The target is a bacterial allophanate hydrolase C-terminal domain-containing protein.

Target sequence: MTYQEILLAVCGAHLSGMALNHQLTGLGAELRETTTTAADYQLYALNDLAPPRPGLQRVAEGTGHAIEVEIWALSPAAFGAFVAAIPVPMAIGMNRLIDGRWVKGFVAEPIALGQAEDISRSGGWRGYCAALTHSNGEMK

Starting nanobody, numbered sequentially: QVQLVESGGGLVQPRGSLRLSCAASGFISEIYYMSWYRQAPGKEREMVSTILISNGASNYSDSVKGRFTISRDNAKNTVYLHMNSLKPEDTAVYYCNAGARHRYPWGQGTQVTVSS

Here is the predicted structure of the unmutated complex.
């Protein structure tokens, strides 16, 4: 193939249909697949951010939840530009997928998680937001 | 900080052309990409085009491909949106946006109206 690509797992505001997805599509990113992480994660709601978004934390193997992610492909230059703009407390680390692959993906700095609501049981940000919309119609 | 100021909007006839400018100021070394968005009355803001600062690589929404061109003038720290073959559905407020270190600043917007 003539182009290199870097795969990026997203689990929150960058999911297709969510508030920040345009930051990926605007850089020419292409959706490759929808899958989950291994059952090694906890997901937290960071409701003090605008827009609200989750923080993903890896925990001991088999002691967490599988969290919905989308895998997006970016050129190296687009990936660099995307990552360079990421604000605290978000970071790019490695996400282990249910099939065993390791892919670059969002994680949250631990300092952001101490006061955050654990929303791991939702299985992902999309499910969490949908549940809030059905209950109250208040989720933005 | 990065500040973005749009200009160049106005009233234009169908099939006409217009050039929008987005001048960046402040800590411009923090800018990694710049984008144009637009929002028509009663509609969601949508991406129009993005340009990478590092190499000039550009991307376009399907609705504007072949008609709009984004470009950058490094000496002036300005990004342009060259709009050709304008249609009434291109009527919107056009916003400049940047991916900058830890931030995504927006400009104030400039109105483009395409009418007979």
């Amino acid at each position: 193939m003539t182009y290199q690509e870097i795969l990026l797992a997203v689990c929150g505001a960058h999911l297709s249909g969510m508030a920040l997805n345009h930051q990926l599509t605007g850089l020419g990113a292409e959706l490759r697949e929808t899958t989950t992480t291994a059952a090694d994660y906890q997901l937290y709601a960071l409701n003090d951010l605008a827009p609200p978004r989750p923080g993903l934390q890896r925990v001991a193997e088999g002691t967490g939840h599988a969290i919905e992610v989308e895998i997006w492909a970016l050129s190296p230059a687009a990936f660099g530009a995307f990552v360079a703009a990421i604000p605290v407390p978000m970071a790019i680390g490695m996400n282990r997928l249910i099939d065993g692959r390791w892919v670059k993906g969002f994680v949250a700095e631990p300092i952001a998680l101490g006061q955050a609501e654990d929303i791991s049981r939702s299985g992902g940000w999309r499910g969490y937001c949908a549940a809030l919309t059905h209950s109250n119609g208040e989720m933005k | 900080q990065v500040q973005l100021v749009e200009s160049g909007g106005g009233l234009v006839q169908p099939r006409g052309s217009l050039r929008l400018s987005c001048a960046a100021s402040g800590f411009i070394s923090e800018i990694y990409y710049m984008s144009w968005y637009r929002q028509a009355p009663g509609k969601e803001r949508e991406m129009v085009s993005t340009i990478l600062i590092s190499n000039g690589a550009s991307n376009y929404s399907d609705s504007v491909k072949g008609r709009f061109t984004i470009s950058r003038d490094n000496a002036k720290n300005t990004v342009y949106l060259h709009m050709n073959s304008l249609k009434p559905e291109d009527t919107a407020v056009y916003y400049c946006n940047a991916g900058a270190r830890h931030r995504y600043p927006w400009g104030q917007g400039t109105q483009v109206t395409v009418s007979s």

All structures and effects on binding described here are computed predictions, not measurements.

## Step 1: Y32K and Y33L

In the binder's CDR1, Y32 lies against target A81, A84 and A85, and Y33 against L27 and A81. Replacing both is computed to be strongly unfavorable, and the variant has no reliable placement. This greasy helical surface may need the rings, though the two effects cannot be separated.

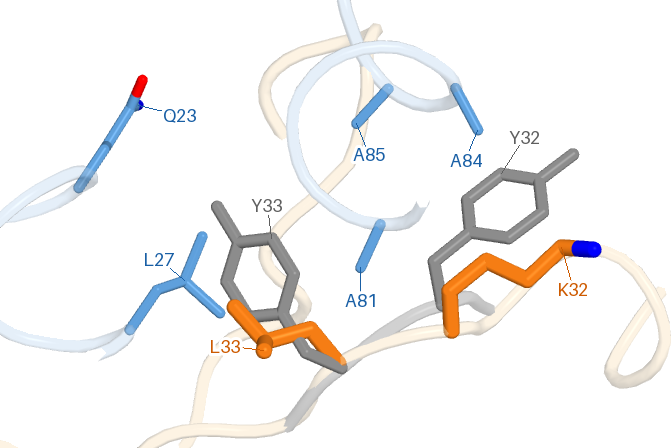
Y32K and Y33L overlaid on the earlier pose near target L27, A81, A84 and A85, with old side chains gray, new ones orange and target residues blue. Dashes in these pictures mark polar contacts in a single prediction; some don't hold up in repeat predictions, and the text doesn't count them.

## Step 2: Y32P and Y33W

The same tyrosines become proline and tryptophan. Predicted affinity falls sharply, again without a dependable pose. Proline could distort the loop while uncovering the target's alanines, but either replacement might be responsible.

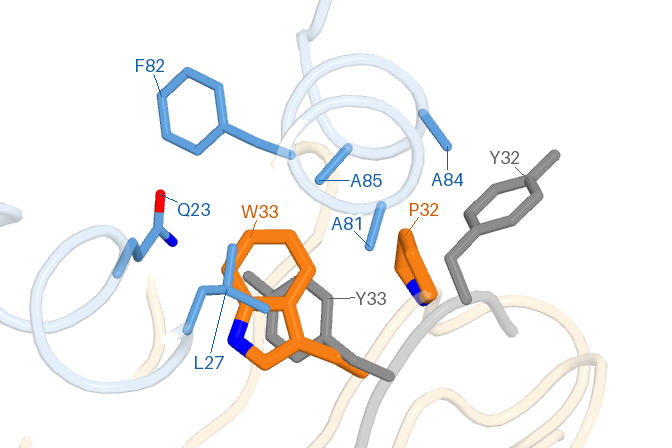
Y32P and Y33W near target L27, A81, F82 and A85.

## Step 3: G99V

The binder's G99, in CDR3, only grazes target A85. Valine here is predicted to weaken binding greatly, and the docking becomes uncertain. There may be no room for a side chain, or the loop may need glycine's flexibility.

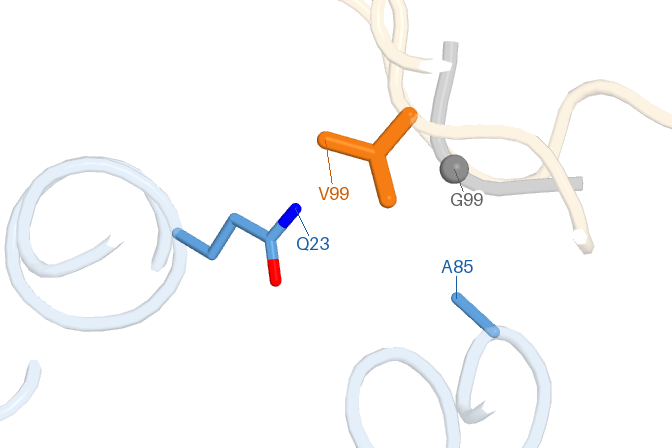
G99V near target Q23 and A85.

## Step 4: Y104E

Y104 in CDR3 rests against target Q23 and A85. With glutamate, predicted affinity increases, and this variant becomes the running best.

E104 hydrogen-bonds to target H22 and Q23, and the binder's W106 now meets H22. These gains may outweigh the lost hydrogen bonds from binder Y37 to H22 and between the backbones of binder H102 and target A85.

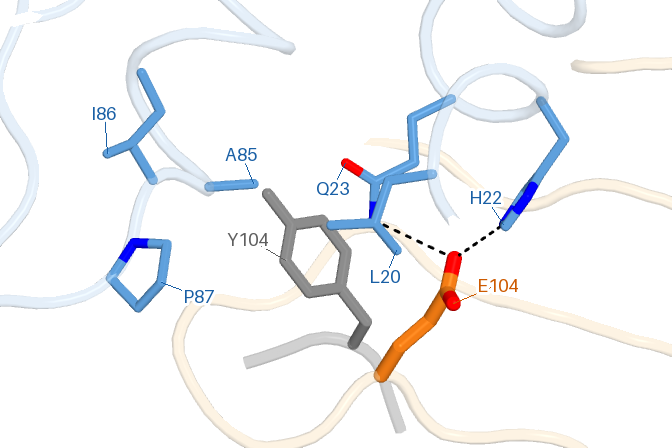
Y104E beside target H22, Q23 and A85.

## Step 5: S29F

S29 in CDR1 makes no lasting contact with the target. The replacement is computed to be very unfavorable. Phenylalanine finds no steady partner either, so the contacts do not explain the loss.

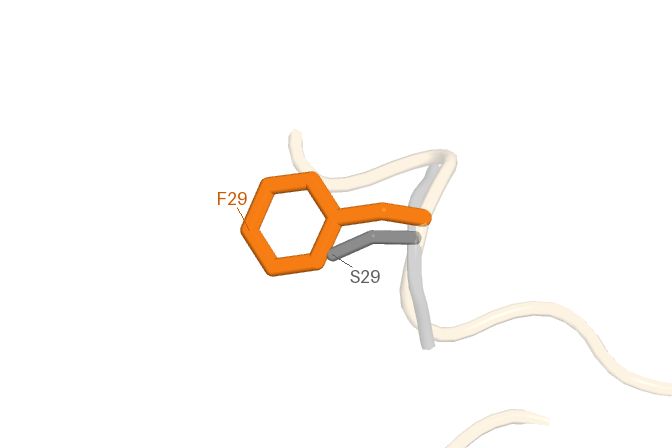
S29F, with no target residue close enough to draw.

## Step 6: Y32F and L52Y

Y32 covers the target's alanine patch, while L52 in CDR2 leans on target A77. Predicted affinity decreases steeply, and no trustworthy pose emerges. Position 32 loses only a hydroxyl, so crowding by the larger Y52 is a plausible but unproven cause.

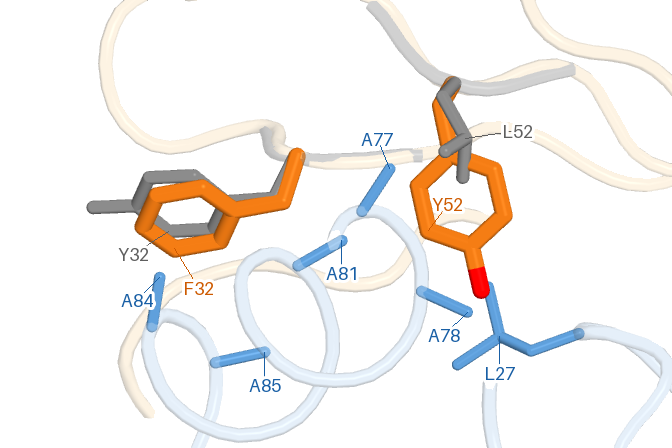
Y32F and L52Y overlaid on the earlier pose near target A77, A81, A84 and A85.

## Step 7: Y33W and A57E

Y33 touches target L27 and A81, and A57 in CDR2 has no regular partner. The pair is predicted to strengthen binding, so both replacements join Y104E in the running best.

W33 keeps the tyrosine's contacts and also reaches Q23, F82 and A85, bridging two target helices. E57 hydrogen-bonds to target S75, and the binder's L52 and N59 pick up A78 and G28. Either replacement could supply the gain, and proline now looks the likelier problem in step 2.

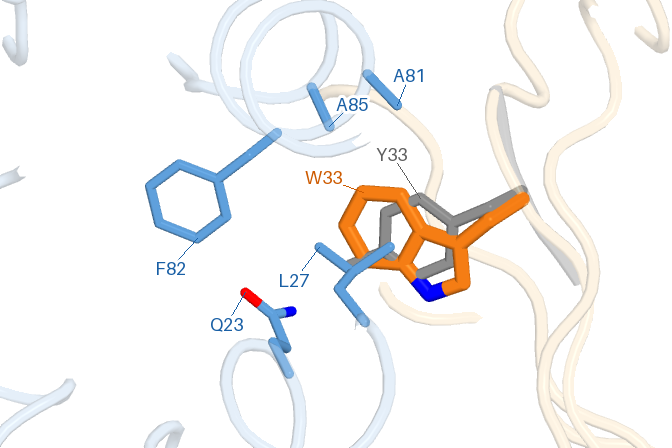
Y33W among target Q23, L27, A81, F82 and A85.

## Step 8: E57M and R101Q

E57 holds the hydrogen bond to target S75, and R101 in CDR3 skims target A84 through P87. Predicted affinity falls.

Both new side chains only brush the target, and binder L52 loses A78. Methionine cannot reproduce glutamate's hydrogen bond, which may account for part of the cost.

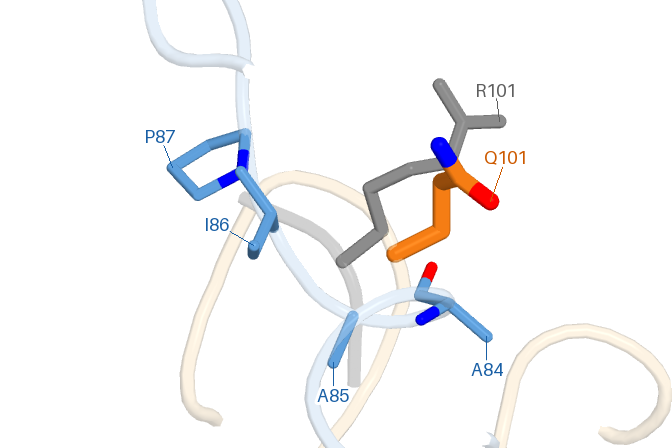
R101Q beside target A84, A85, I86 and P87.

## Step 9: H102Y and E104L

In CDR3, H102 sits against target P87, and E104 hydrogen-bonds to H22 and Q23. Replacing them is computed to be favorable, and the running best takes on both changes.

Neither Y102 nor L104 keeps a steady hold on the target, but the binder's R101 settles against A85. The loop may have shifted, although the contacts explain little. The hydrogen bonds from E104 appear dispensable.

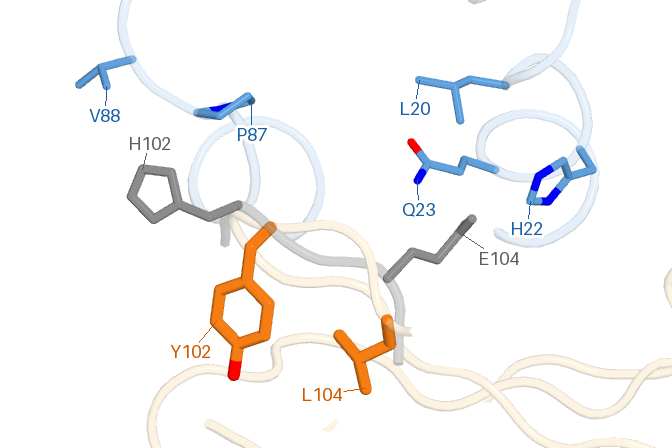
H102Y and E104L near target H22, Q23 and P87.

## Step 10: T50L

T50 in CDR2 lies against target G26 and hydrogen-bonds to its backbone. With leucine, predicted affinity decreases.

L50 touches G26 and L27 but cannot make that bond, and binder W33 loses target F82. The extra hydrophobic bulk seems a poor trade for a small, snug polar group.

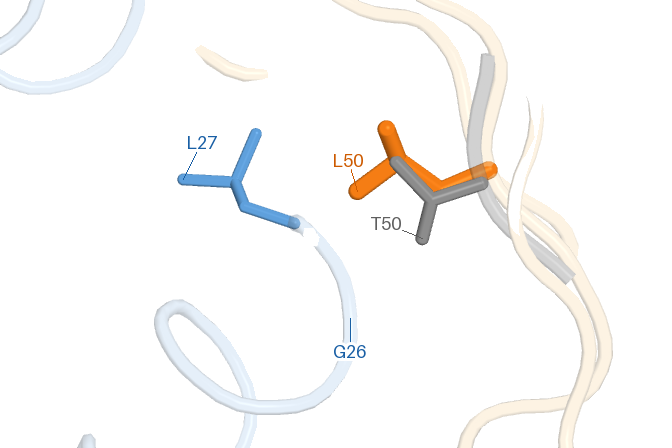
T50L against target G26 and L27.

## Step 11: E57Q and R101W

E57 bonds to target S75, and R101 now rests on A85. These replacements are predicted to weaken binding severely.

Q57 merely grazes S75, and W101 makes only glancing contact with A84 through P87. Both original interactions fade, so the loss could come from either site.

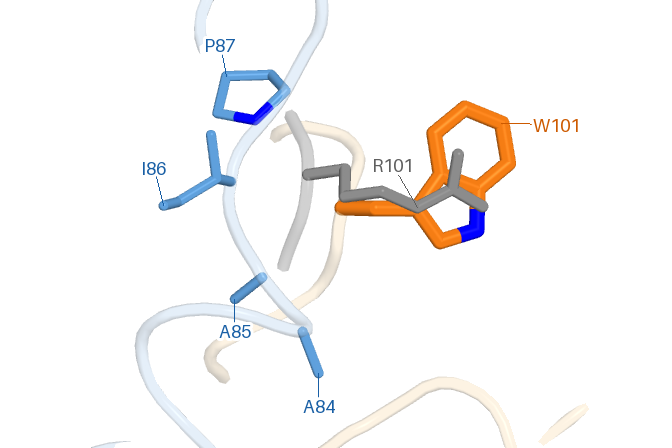
R101W near target A84, A85, I86 and P87.

## Step 12: W33Y

The binder's W33 spans target Q23, L27, A81, F82 and A85. Predicted affinity falls when it reverts to tyrosine.

Y33 reaches only L27 and A81. This single replacement isolates the tryptophan's contribution and suggests that its broader ring fills the space between the helices better.

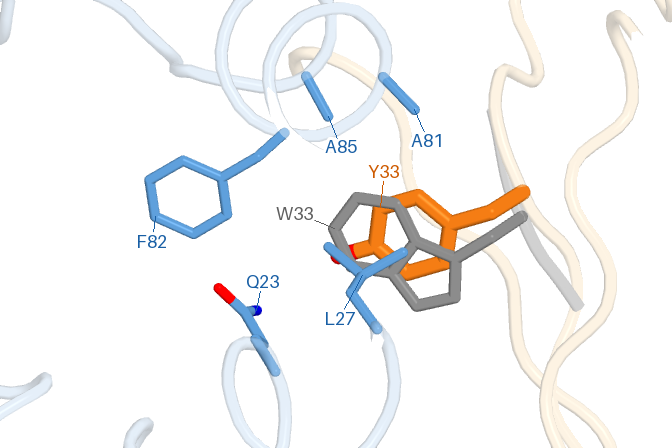
W33Y among target Q23, L27, A81, F82 and A85.

## Step 13: Y32D and L52Y

Y32 lies across target A81, A84 and A85, with L52 against A77. The combination is computed to be highly unfavorable and leaves the binder's placement uncertain. Aspartate is a poor chemical match for alanines, but L52Y also featured in step 6 and may share the blame.

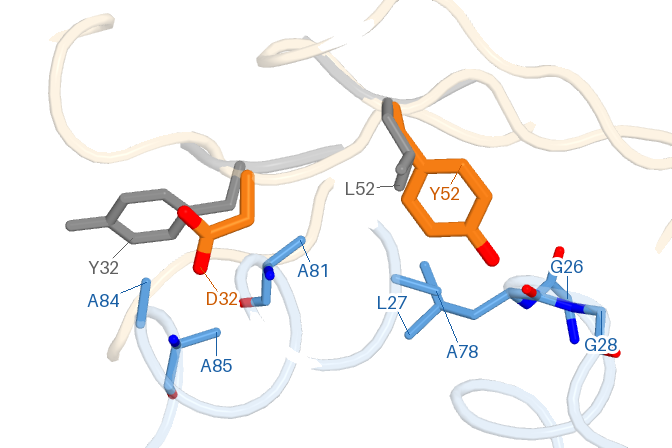
Y32D and L52Y overlaid on the earlier pose near target A78, A81, A84 and A85.

## Step 14: G99F

G99 has only a faint contact with target A85. Phenylalanine brings a large decrease in predicted affinity.

The ring does reach target H22 and Q23, but added contact need not mean a better fit. Together with G99V, this suggests that the position needs glycine's small size or backbone freedom.

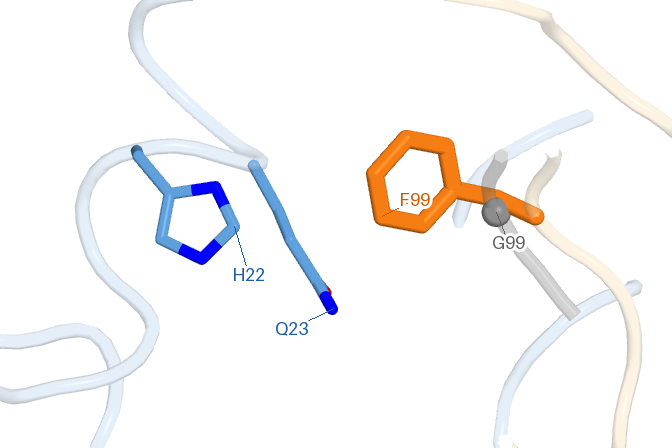
G99F against target H22 and Q23.

## Step 15: T50S and R101K

These conservative replacements alter T50, bonded to the backbone of target G26, and R101, which lies on A85. Predicted affinity falls a long way.

S50 keeps the hydrogen bond but loses the close fit against G26. K101 still meets A85, and binder Y37 and W106 gain contacts with H22. Threonine's methyl or arginine's guanidinium may matter, though the contacts hardly explain so large a drop.

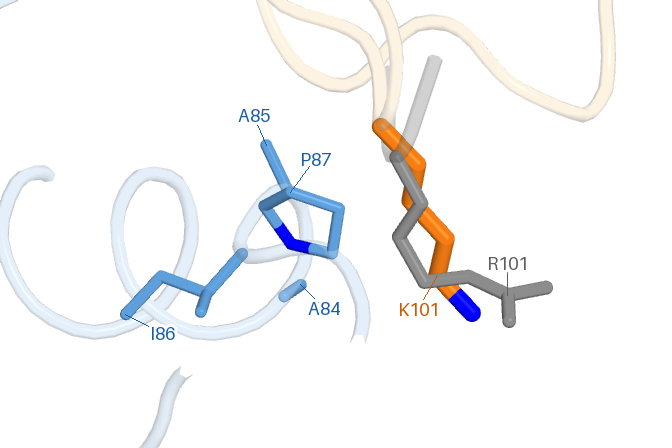
R101K beside target A84, A85, I86 and P87.

## Step 16: N55S and R101D

N55 in CDR2 just brushes target A77, while R101 leans on A85. The pair is predicted to weaken binding substantially.

S55 brushes A77 much as before, whereas D101 leaves A85 and only skims A84 and P87. That points tentatively to position 101, where a short acid is an unlikely match for the nonpolar surface.

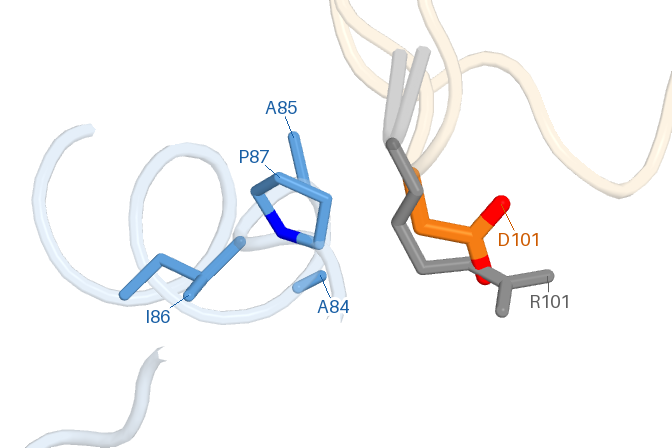
R101D near target A84, A85, I86 and P87.

## Step 17: T50N and R103D

T50 is bonded to the backbone of target G26, and R103 in CDR3 lightly touches target A50. Predicted affinity decreases sharply.

N50 hydrogen-bonds to the backbones of G26 and L27, D103 meets L20 and bonds to H22, and binder S35 gains G26. However, binder N59 loses L27 and G28, and Y37 moves its hydrogen bond to the backbone of H22. The new bonds may come at the price of disturbing the existing fit.

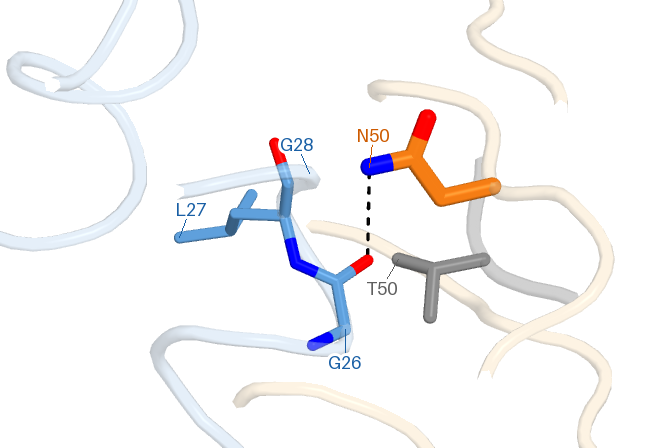
T50N beside target G26, L27 and G28.

## Step 18: Y32L

Y32, over target A81, A84 and A85, is now replaced on its own. The change is computed to be unfavorable.

Leucine touches the same alanines, so hydrophobic contact alone seems insufficient. Tyrosine's flat ring probably covers this shallow surface better.

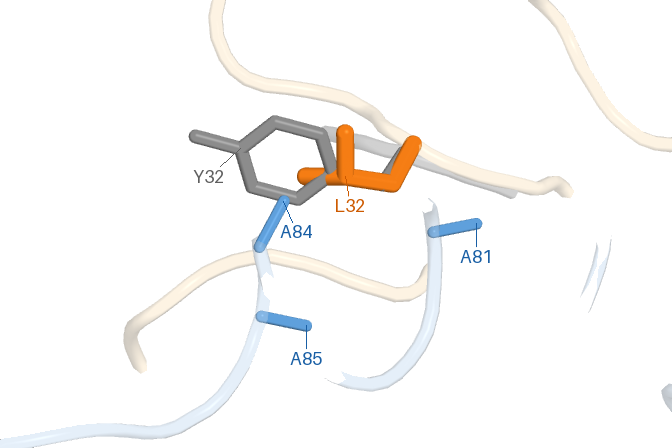
Y32L against target A81, A84 and A85.

## What this target wants

The overall best is the design from step 9, which differs from the start by Y33W, A57E, H102Y and Y104L. Its predicted affinity is far higher, and its interface is modelled with confidence.

Final sequence: QVQLVESGGGLVQPRGSLRLSCAASGFISEIYWMSWYRQAPGKEREMVSTILISNGESNYSDSVKGRFTISRDNAKNTVYLHMNSLKPEDTAVYYCNAGARYRLPWGQGTQVTVSS

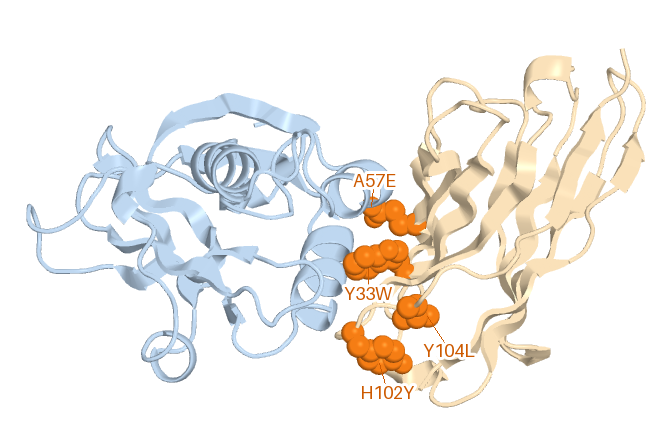
The final complex, with the target pale blue, the binder pale orange and side chains that differ from the start shown as orange spheres.

The predictions favor broad aromatic side chains in CDR1: tyrosine at 32 over the target's A81, A84 and A85, and tryptophan at 33, reaching from that helix to Q23 and L27. Around target G26 they favor a small polar threonine at binder position 50. Nearby, binder M47 covers G26, N59 hydrogen-bonds to the backbone of L27, and Y37 bonds to H22, though none of these was varied.

The favored design also has leucine at 52 against target A77, glutamate at 57 bonded to S75, and arginine at 101 on A85. These positions changed only in pairs, so their individual importance is less certain. The same caution applies to Y102 and L104, which are favored together despite lacking steady target contacts.

The predictions argue against enlarging G99, placing phenylalanine at 29, or putting leucine at 32 or 50, and more tentatively against tyrosine at 52 or replacing R101. Above all, they favor close, broad coverage of the target's alanine-rich helix, while extra hydrogen bonds or bulk are no guarantee of a gain.